# Mutating a nanobody against a Rotaria PABS domain-containing protein

The target was a PABS domain-containing protein from Rotaria, and the sequence used may represent just one of its domains.

Target sequence: MPIIKESKEWFQEINQRYVPGQSFALEIDQTLYHKQSKYQDVLVFKSTAHGNVLVLDNRIQCTERDEFAYQEMLAFLPLLAHPNPKRVLIIGGGDGGVLREVIKHPKVEEVVLCEIDQDVIDVSKKYFPEMFKGFLSPKATINIGDGFEYLKIHKNEFDVIITDSSDPEGTS

The binder was a nanobody (VHH) of 115 residues.

Starting design: QVQLVESGGGLVQAGGSLRLSCAASGFTVSDYLSAWYRQAPGKEREWVAAIFRGGGFTKYADSVKGRFTISRDNAKNTVYLQMNSLKPEDTAVYYCYVLATDEYWGQGTQVTVSA

The predicted pose of the binder on its target:
Amino acid sequence: MPIIKESKEWFQEINQRYVPGQSFALEIDQTLYHKQSKYQDVLVFKSTAHGNVLVLDNRIQCTERDEFAYQEMLAFLPLLAHPNPKRVLIIGGGDGGVLREVIKHPKVEEVVLCEIDQDVIDVSKKYFPEMFKGFLSPKATINIGDGFEYLKIHKNEFDVIITDSSDPEGTS
Amino acid sequence: QVQLVESGGGLVQAGGSLRLSCAASGFTVSDYLSAWYRQAPGKEREWVAAIFRGGGFTKYADSVKGRFTISRDNAKNTVYLQMNSLKPEDTAVYYCYVLATDEYWGQGTQVTVSA
Repeated sequence: MPIIKESKEWFQEINQRYVPGQSFALEIDQTLYHKQSKYQDVLVFKSTAHGNVLVLDNRIQCTERDEFAYQEMLAFLPLLAHPNPKRVLIIGGGDGGVLREVIKHPKVEEVVLCEIDQDVIDVSKKYFPEMFKGFLSPKATINIGDGFEYLKIHKNEFDVIITDSSDPEGTS
Repeated sequence: QVQLVESGGGLVQAGGSLRLSCAASGFTVSDYLSAWYRQAPGKEREWVAAIFRGGGFTKYADSVKGRFTISRDNAKNTVYLQMNSLKPEDTAVYYCYVLATDEYWGQGTQVTVSA
């Protein structure tokens, strides 16, 4: 066992309700942002090994190092299954990762992203520029609000609906 | 120039197996999402399986889950579809698909499963 000469801070994720008896931890190099939004606690830190990390209500949402695989799968599974995916709604996903992947599909003409928490979009712009790139696409329309309420108003306007919410026990 | 060339189709009895190959040229196949689709006579093309560039995850349509396996050999720049426990309803032309800067399709290979 190596002797650790310097104490480092660690972010530890514990969710006793959904993953009882287990934790996951990442070493913090630098805290970049930590504030309560209207909806949730928003933490961004630079990790020693995973790049910048986005945490919402004490649950890791993504790391710069590993986010691509999740985002690609979430975006493309429904797009591949639909024969002509022209109009896409993303509920949540304010970090921009799913949006970045969806706009790559040549048949996709319009994407609406509904994120309730503007602070998530703001931190993505500042701290996750590779995920944020999709927000700049002419295909994208950003709606700040509840995506399920948006869907009720805009019934039958979308070929594909993707839910990228962070909390399986609540609505978001 | 980008090309996708399927091979390995043919006639097989129900319960049998076939392995389809999709040889890619003009690009590195592991950099992109690859998939297999199929189209039976008189029916719409349907998605069968996908292999994702990020981490090598795979996904399948419900109708083939547990029987088909998509894989990739990066050294040969080739995508495979292993089809086991074949049924007559699997009869179709099978198409290789790659999503790069645009959609790319192979010419198709016929699979016929006799009762």

Residues are numbered sequentially along each chain, not by an antibody scheme. The site comprised a largely hydrophobic helical surface (Phe68, Ala69, Glu72, Met73, Phe76, Leu77, Leu80 and Ala81) and a loop segment (His105, Pro106 and Lys107). The nanobody met it with all three complementarity-determining regions (CDRs) and with framework residues Tyr37 and Trp47.

All structures and outcomes here were computed, and none was measured in the laboratory. Each step placed one mutation in the baseline, the best design up to that point, and compared the two.

## Step 1: L33Y

With L33Y, recognition of the target was predicted to deteriorate. Leu33, in the binder's CDR1, had packed against the target's Phe76 and Leu80, whereas the tyrosine variant could not be placed reliably on the target. A rigid ring with a polar hydroxyl may have been too bulky for this spot. Leucine stayed.

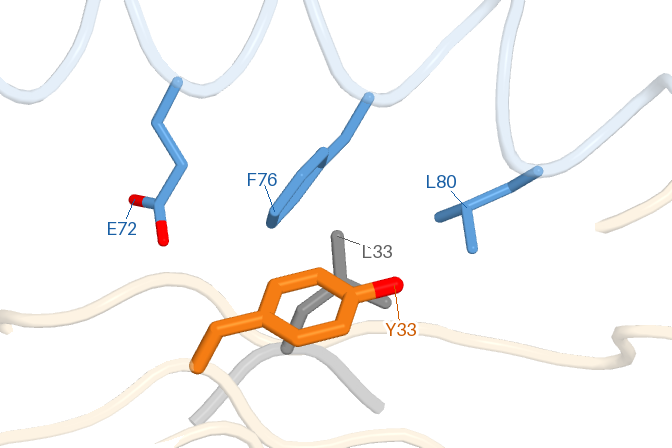
L33Y with target residues Glu72, Phe76 and Leu80, showing the old side chain in gray, the new one in orange and the target's residues in blue. The close-ups each come from a single predicted structure, whose polar contacts are dashed; the text goes by what most predictions agree on, which may be fewer bonds.

## Step 2: F57I

Variant F57I behaved as an improved binder in the predictions. Phe57, in CDR2, had rested on the target's Ala69, while isoleucine only grazed Ala69 and Met73. These lighter contacts did not explain the gain, although a compact side chain may have let the loop settle more comfortably. F57I entered the baseline.

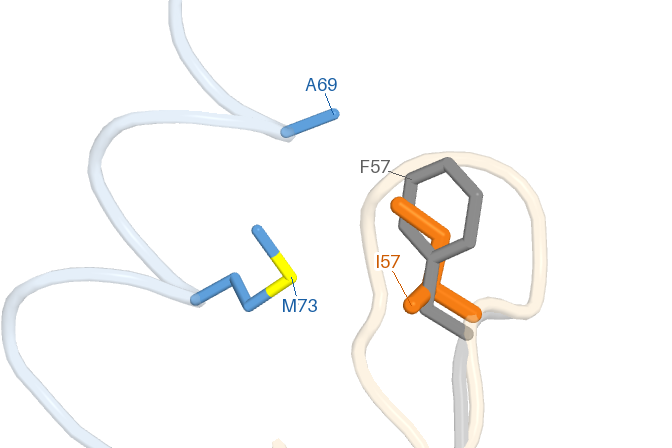
F57I beside the target's Ala69 and Met73.

## Step 3: F52L

Binding was modelled for F52L, which hurt it severely. In the baseline, Phe52 of CDR2 lay across the target's Glu72, Met73, Phe76 and Leu77. With leucine, no dependable binding arrangement emerged. Leucine is also hydrophobic, so the loss suggested a need for the ring's size or flat shape. Phe52 was kept.

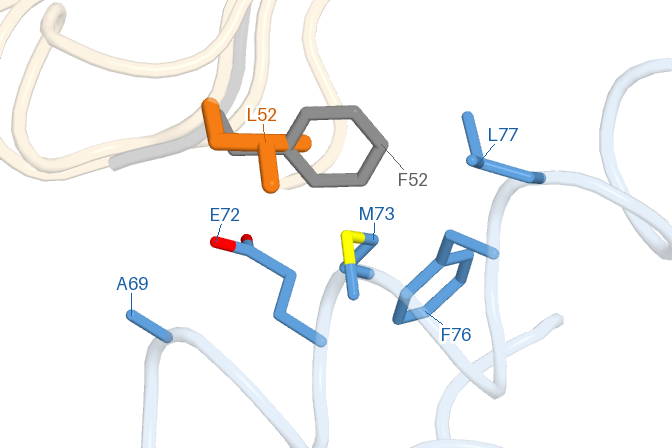
F52L with the target's Ala69, Glu72, Met73, Phe76 and Leu77.

## Step 4: F52I

Relative to the baseline, F52I made the nanobody a poorer binder by prediction. The penalty was smaller than for leucine, but the complex was again too uncertain for new contacts to be read. Isoleucine branches closer to the backbone, and apparently this shape could not replace the ring's broad coverage either. The mutation was discarded.

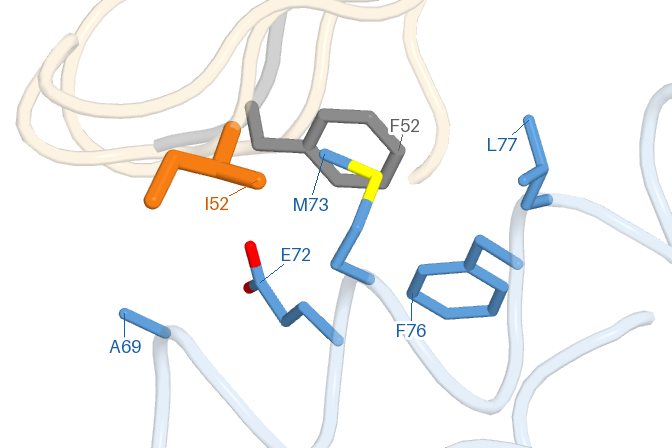
F52I among target residues Ala69, Glu72, Met73, Phe76 and Leu77.

## Step 5: L99A

L99A, when placed in the baseline, appeared highly unfavorable to predicted binding. Leu99, in CDR3, had touched both Phe76 on the target's helical surface and Pro106 in its loop. The alanine variant had no well-defined position on the target, probably because a methyl group could not span these two parts of the site. Leu99 remained.

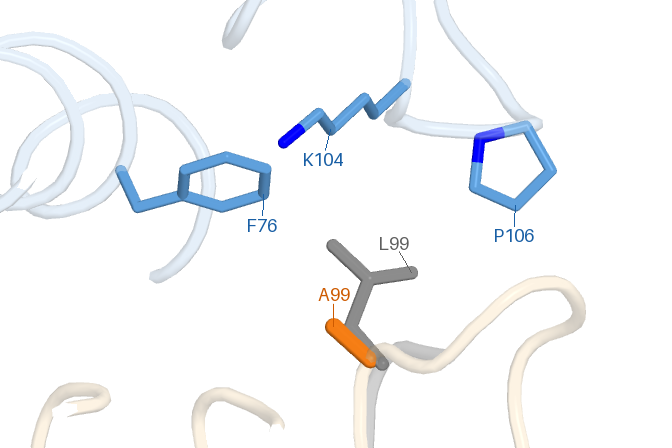
L99A, with the variant overlaid on the earlier design's pose, near the target's Phe76, Lys104 and Pro106.

## Step 6: L99R

Predicted binding after L99R was weaker, though the drop was smaller than with alanine. No trustworthy complex was obtained. Arginine's long stem might have replaced some of leucine's packing against Phe76 and Pro106, but its positive charge seemed ill suited to these nonpolar partners and to the target's nearby Lys104. The baseline was unchanged.

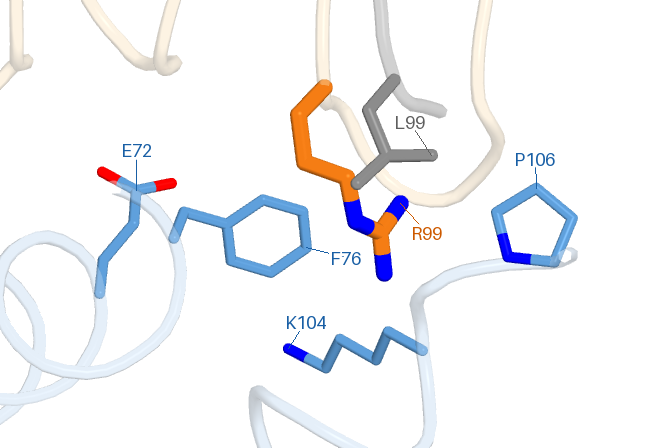
L99R with the target's Glu72, Phe76, Lys104 and Pro106.

## Step 7: L33I

With L33I, recognition of the target was predicted to improve greatly. Leu33 had packed against the target's Phe76 and Leu80; isoleucine kept Phe76 but exchanged Leu80 for Glu72. The two residues are isomers, which pointed to shape as the cause. Branching at the beta carbon presumably put the same hydrophobic bulk where it fitted better. L33I joined F57I in the baseline.

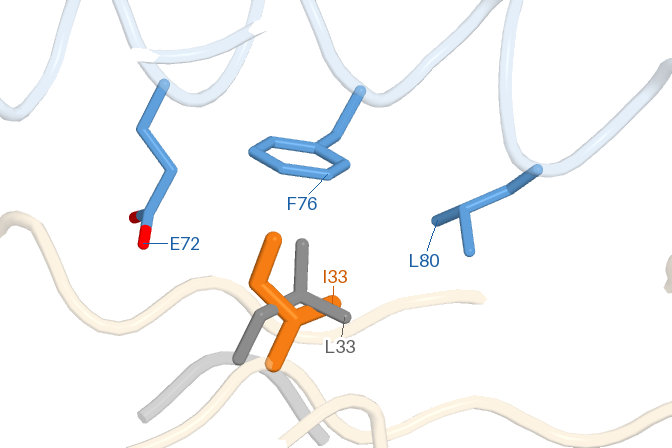
L33I against the target's Glu72, Phe76 and Leu80.

## Step 8: F52L with Ile33 present

Variant F52L, now made alongside Ile33, behaved as a badly compromised binder in the model. In this baseline, Phe52 reached the target's Leu80 as well as Glu72, Met73, Phe76 and Leu77. Leucine once more left the complex uncertain, so the improvement at position 33 had not made the ring dispensable. Phe52 stayed.

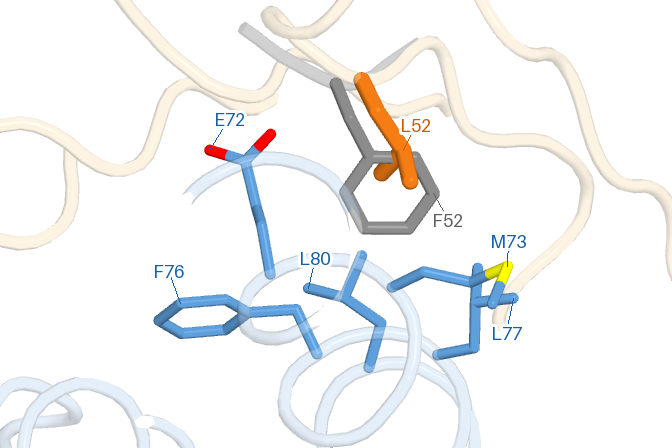
F52L in the Ile33 background, with the target's Glu72, Met73, Phe76, Leu77 and Leu80.

## Step 9: F52V

Binding was computed for F52V, which reduced it sharply. The variant did not dock convincingly. Valine is smaller than either leucine or isoleucine, and it probably left uncovered much of the target surface that Phe52 had occupied between Glu72 and Leu80. It was not adopted.

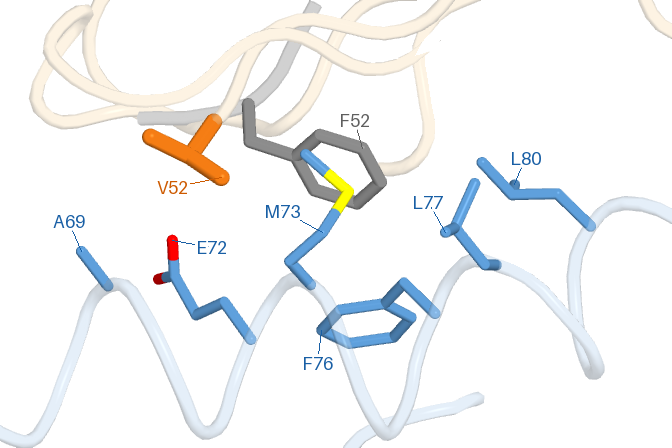
F52V with target residues Ala69, Glu72, Met73, Phe76, Leu77 and Leu80.

## Step 10: F52R

Relative to the baseline, F52R gave a far poorer predicted binder, with no reliable placement on the target. Arginine could in principle pair with the target's Glu72, but Phe52's other partners, Met73, Phe76, Leu77 and Leu80, were all hydrophobic. A flexible, charged side chain was probably a poor cover for them, and phenylalanine was retained.

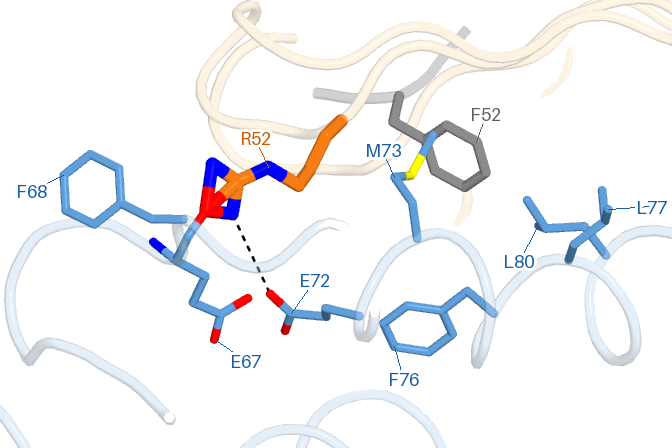
F52R with the target's Glu67, Phe68, Glu72, Met73, Phe76, Leu77 and Leu80.

## Step 11: I57L

I57L seemed unfavorable to binding in the calculations. In the current baseline, Ile57 packed against the target's Ala69, whereas leucine packed against Met73 instead. Ala69 contact alone could not account for the preference, since the original phenylalanine had made it too. Isoleucine's beta-branched shape may simply have suited this CDR2 position better, and it was kept.

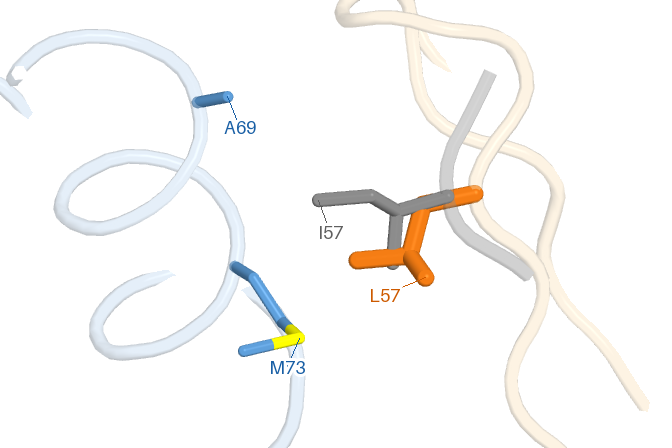
I57L next to the target's Ala69 and Met73.

## Step 12: I33F

Expected binding after I33F was much weaker. Ile33 had fitted against the target's Glu72 and Phe76, but phenylalanine yielded no credible complex. Together with the tyrosine result, this suggested that ring bulk was the difficulty, with or without a hydroxyl. Ile33 remained.

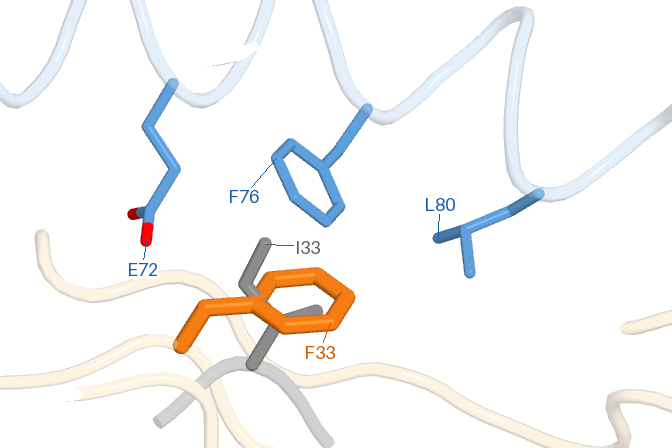
I33F with the target's Glu72, Phe76 and Leu80.

## Step 13: Y97E

With Y97E, recognition of the target was predicted to deteriorate markedly. Tyr97, in CDR3, had packed against the target's Leu80, and the glutamate variant's position could not be established. The mutation removed an aromatic surface and introduced a charge that is costly to bury beside a leucine. Either change could have been responsible, and Tyr97 was preserved.

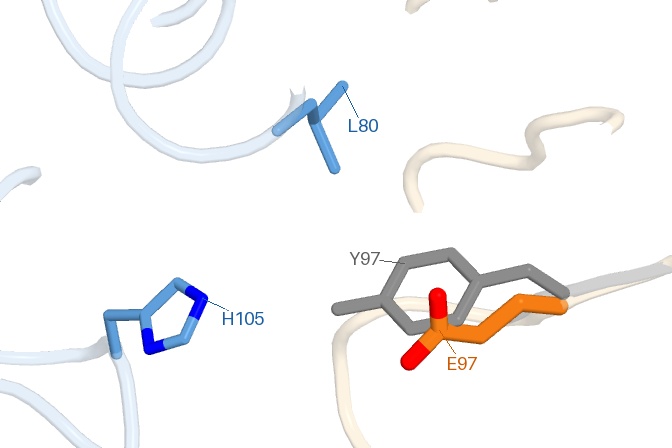
Y97E, superimposed on the earlier design's pose, with the target's Leu80 and His105.

## Step 14: I33V

Variant I33V behaved as a compromised binder in the predictions. Valine retained isoleucine's contacts with the target's Glu72 and Phe76, and the binder's Leu99 even gained one with the target's His105. The contacts therefore did not explain the loss. Valine shares the beta branch but is one carbon shorter, so it may have filled the space less snugly. Isoleucine stayed.

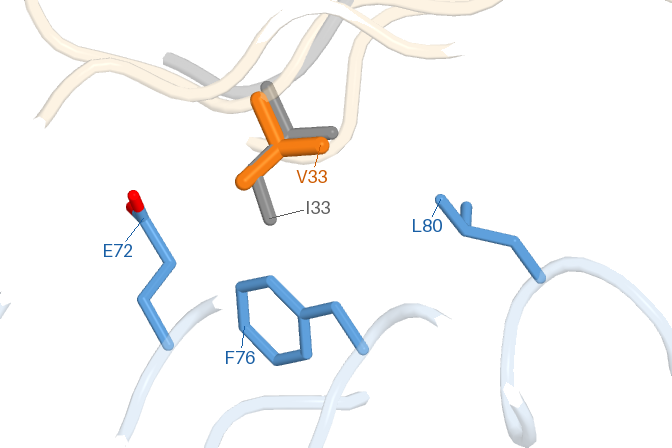
I33V beside the target's Glu72, Phe76 and Leu80.

## Step 15: D102L

Binding was modelled for D102L, which lowered it substantially. Asp102, in CDR3, had only brushed the target's Pro106, and leucine did the same, so direct contacts offered no explanation. Aspartate often stabilizes turns and may have helped to shape this loop. It was left in place.

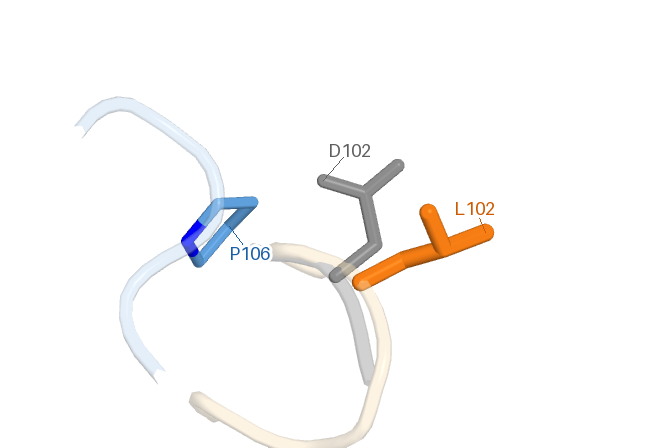
D102L near the target's Pro106.

## Step 16: R53T

Relative to the baseline, R53T made the nanobody a better predicted binder. Arg53, in CDR2, had packed against the target's Phe68 and Glu72, and had formed both a backbone hydrogen bond and a salt bridge with Glu72. However, its positive charge also lay close to the target's Lys104.

Threonine gave up the packing and the salt bridge, kept the backbone bond and added a side-chain hydrogen bond to Glu72. Engaging the glutamate without repelling the lysine plausibly outweighed those losses. R53T was carried forward.

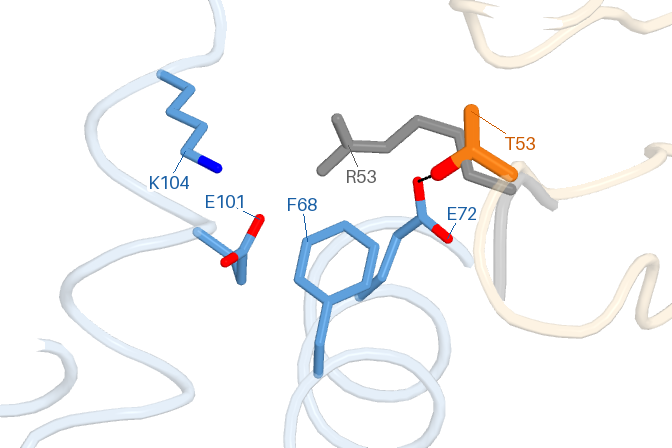
R53T with the target's Phe68, Glu72, Glu101 and Lys104.

## Step 17: T101V

T101V, when placed in the baseline, appeared inconsequential for predicted binding. The binder's Thr101, in CDR3, had made only glancing contact with the target's Pro106, as did the similarly shaped valine. The hydroxyl seemed to matter little at this edge of the interface, and threonine was retained.

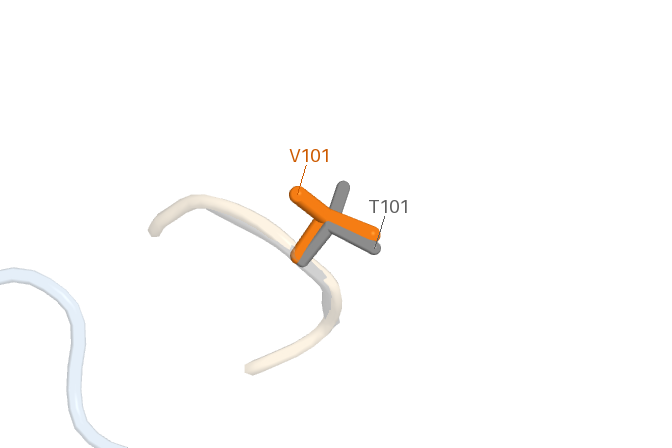
T101V, with no target residue close enough to be drawn.

## The resulting design

The best design combined L33I/R53T/F57I. It was predicted to bind far better than the starting nanobody, and its interface was modelled with confidence.

Final design: QVQLVESGGGLVQAGGSLRLSCAASGFTVSDYISAWYRQAPGKEREWVAAIFTGGGITKYADSVKGRFTISRDNAKNTVYLQMNSLKPEDTAVYYCYVLATDEYWGQGTQVTVSA

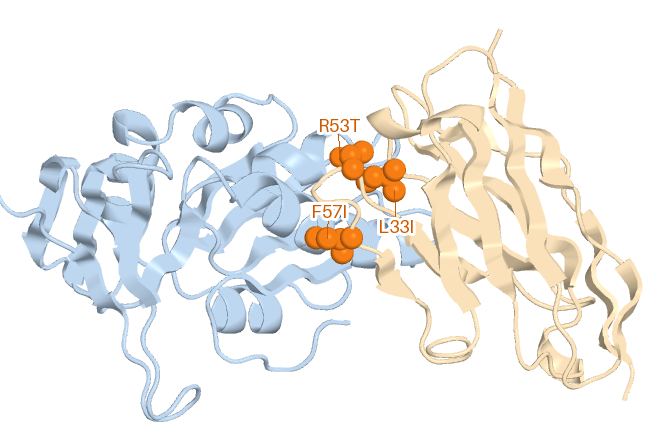
The whole final complex, with the target in pale blue, the binder in pale orange and the side chains that differ from the start as orange spheres.

## What the predictions favored at this site

The predictions favored close hydrophobic packing on the target's helical surface. The binder's Phe52 covered Glu72, Met73, Phe76, Leu77 and Leu80, and no replacement tried matched its ring. Positions 33 and 57 did best with isoleucine, facing Glu72 and Phe76 in the first case and Ala69 in the second. In CDR3, Tyr97 supplied a ring against Leu80, and Leu99 linked Phe76 to His105 and Pro106.

Around this core, the target's Glu72 accepted hydrogen bonds from the binder's Thr53 and the backbone of Gly54, favoring a small, neutral donor at 53. The binder's Glu103 formed a salt bridge with Lys107, Tyr37 hydrogen-bonded to the backbone of Leu80, Trp47 packed against Leu77, Leu80 and Ala81, and Lys59 lay against Met73 and Leu77. Gly54 and these latter positions were never mutated, so their importance rested on modelled contacts alone.

The predictions argued against rings at binder positions 33 and 57, smaller side chains at 33, 52 and 99, and the charges tried at 52, 97 and 99. They also suggested keeping positive charge away from the target's Lys104, and retaining the binder's Asp102 despite its slight contact with the target.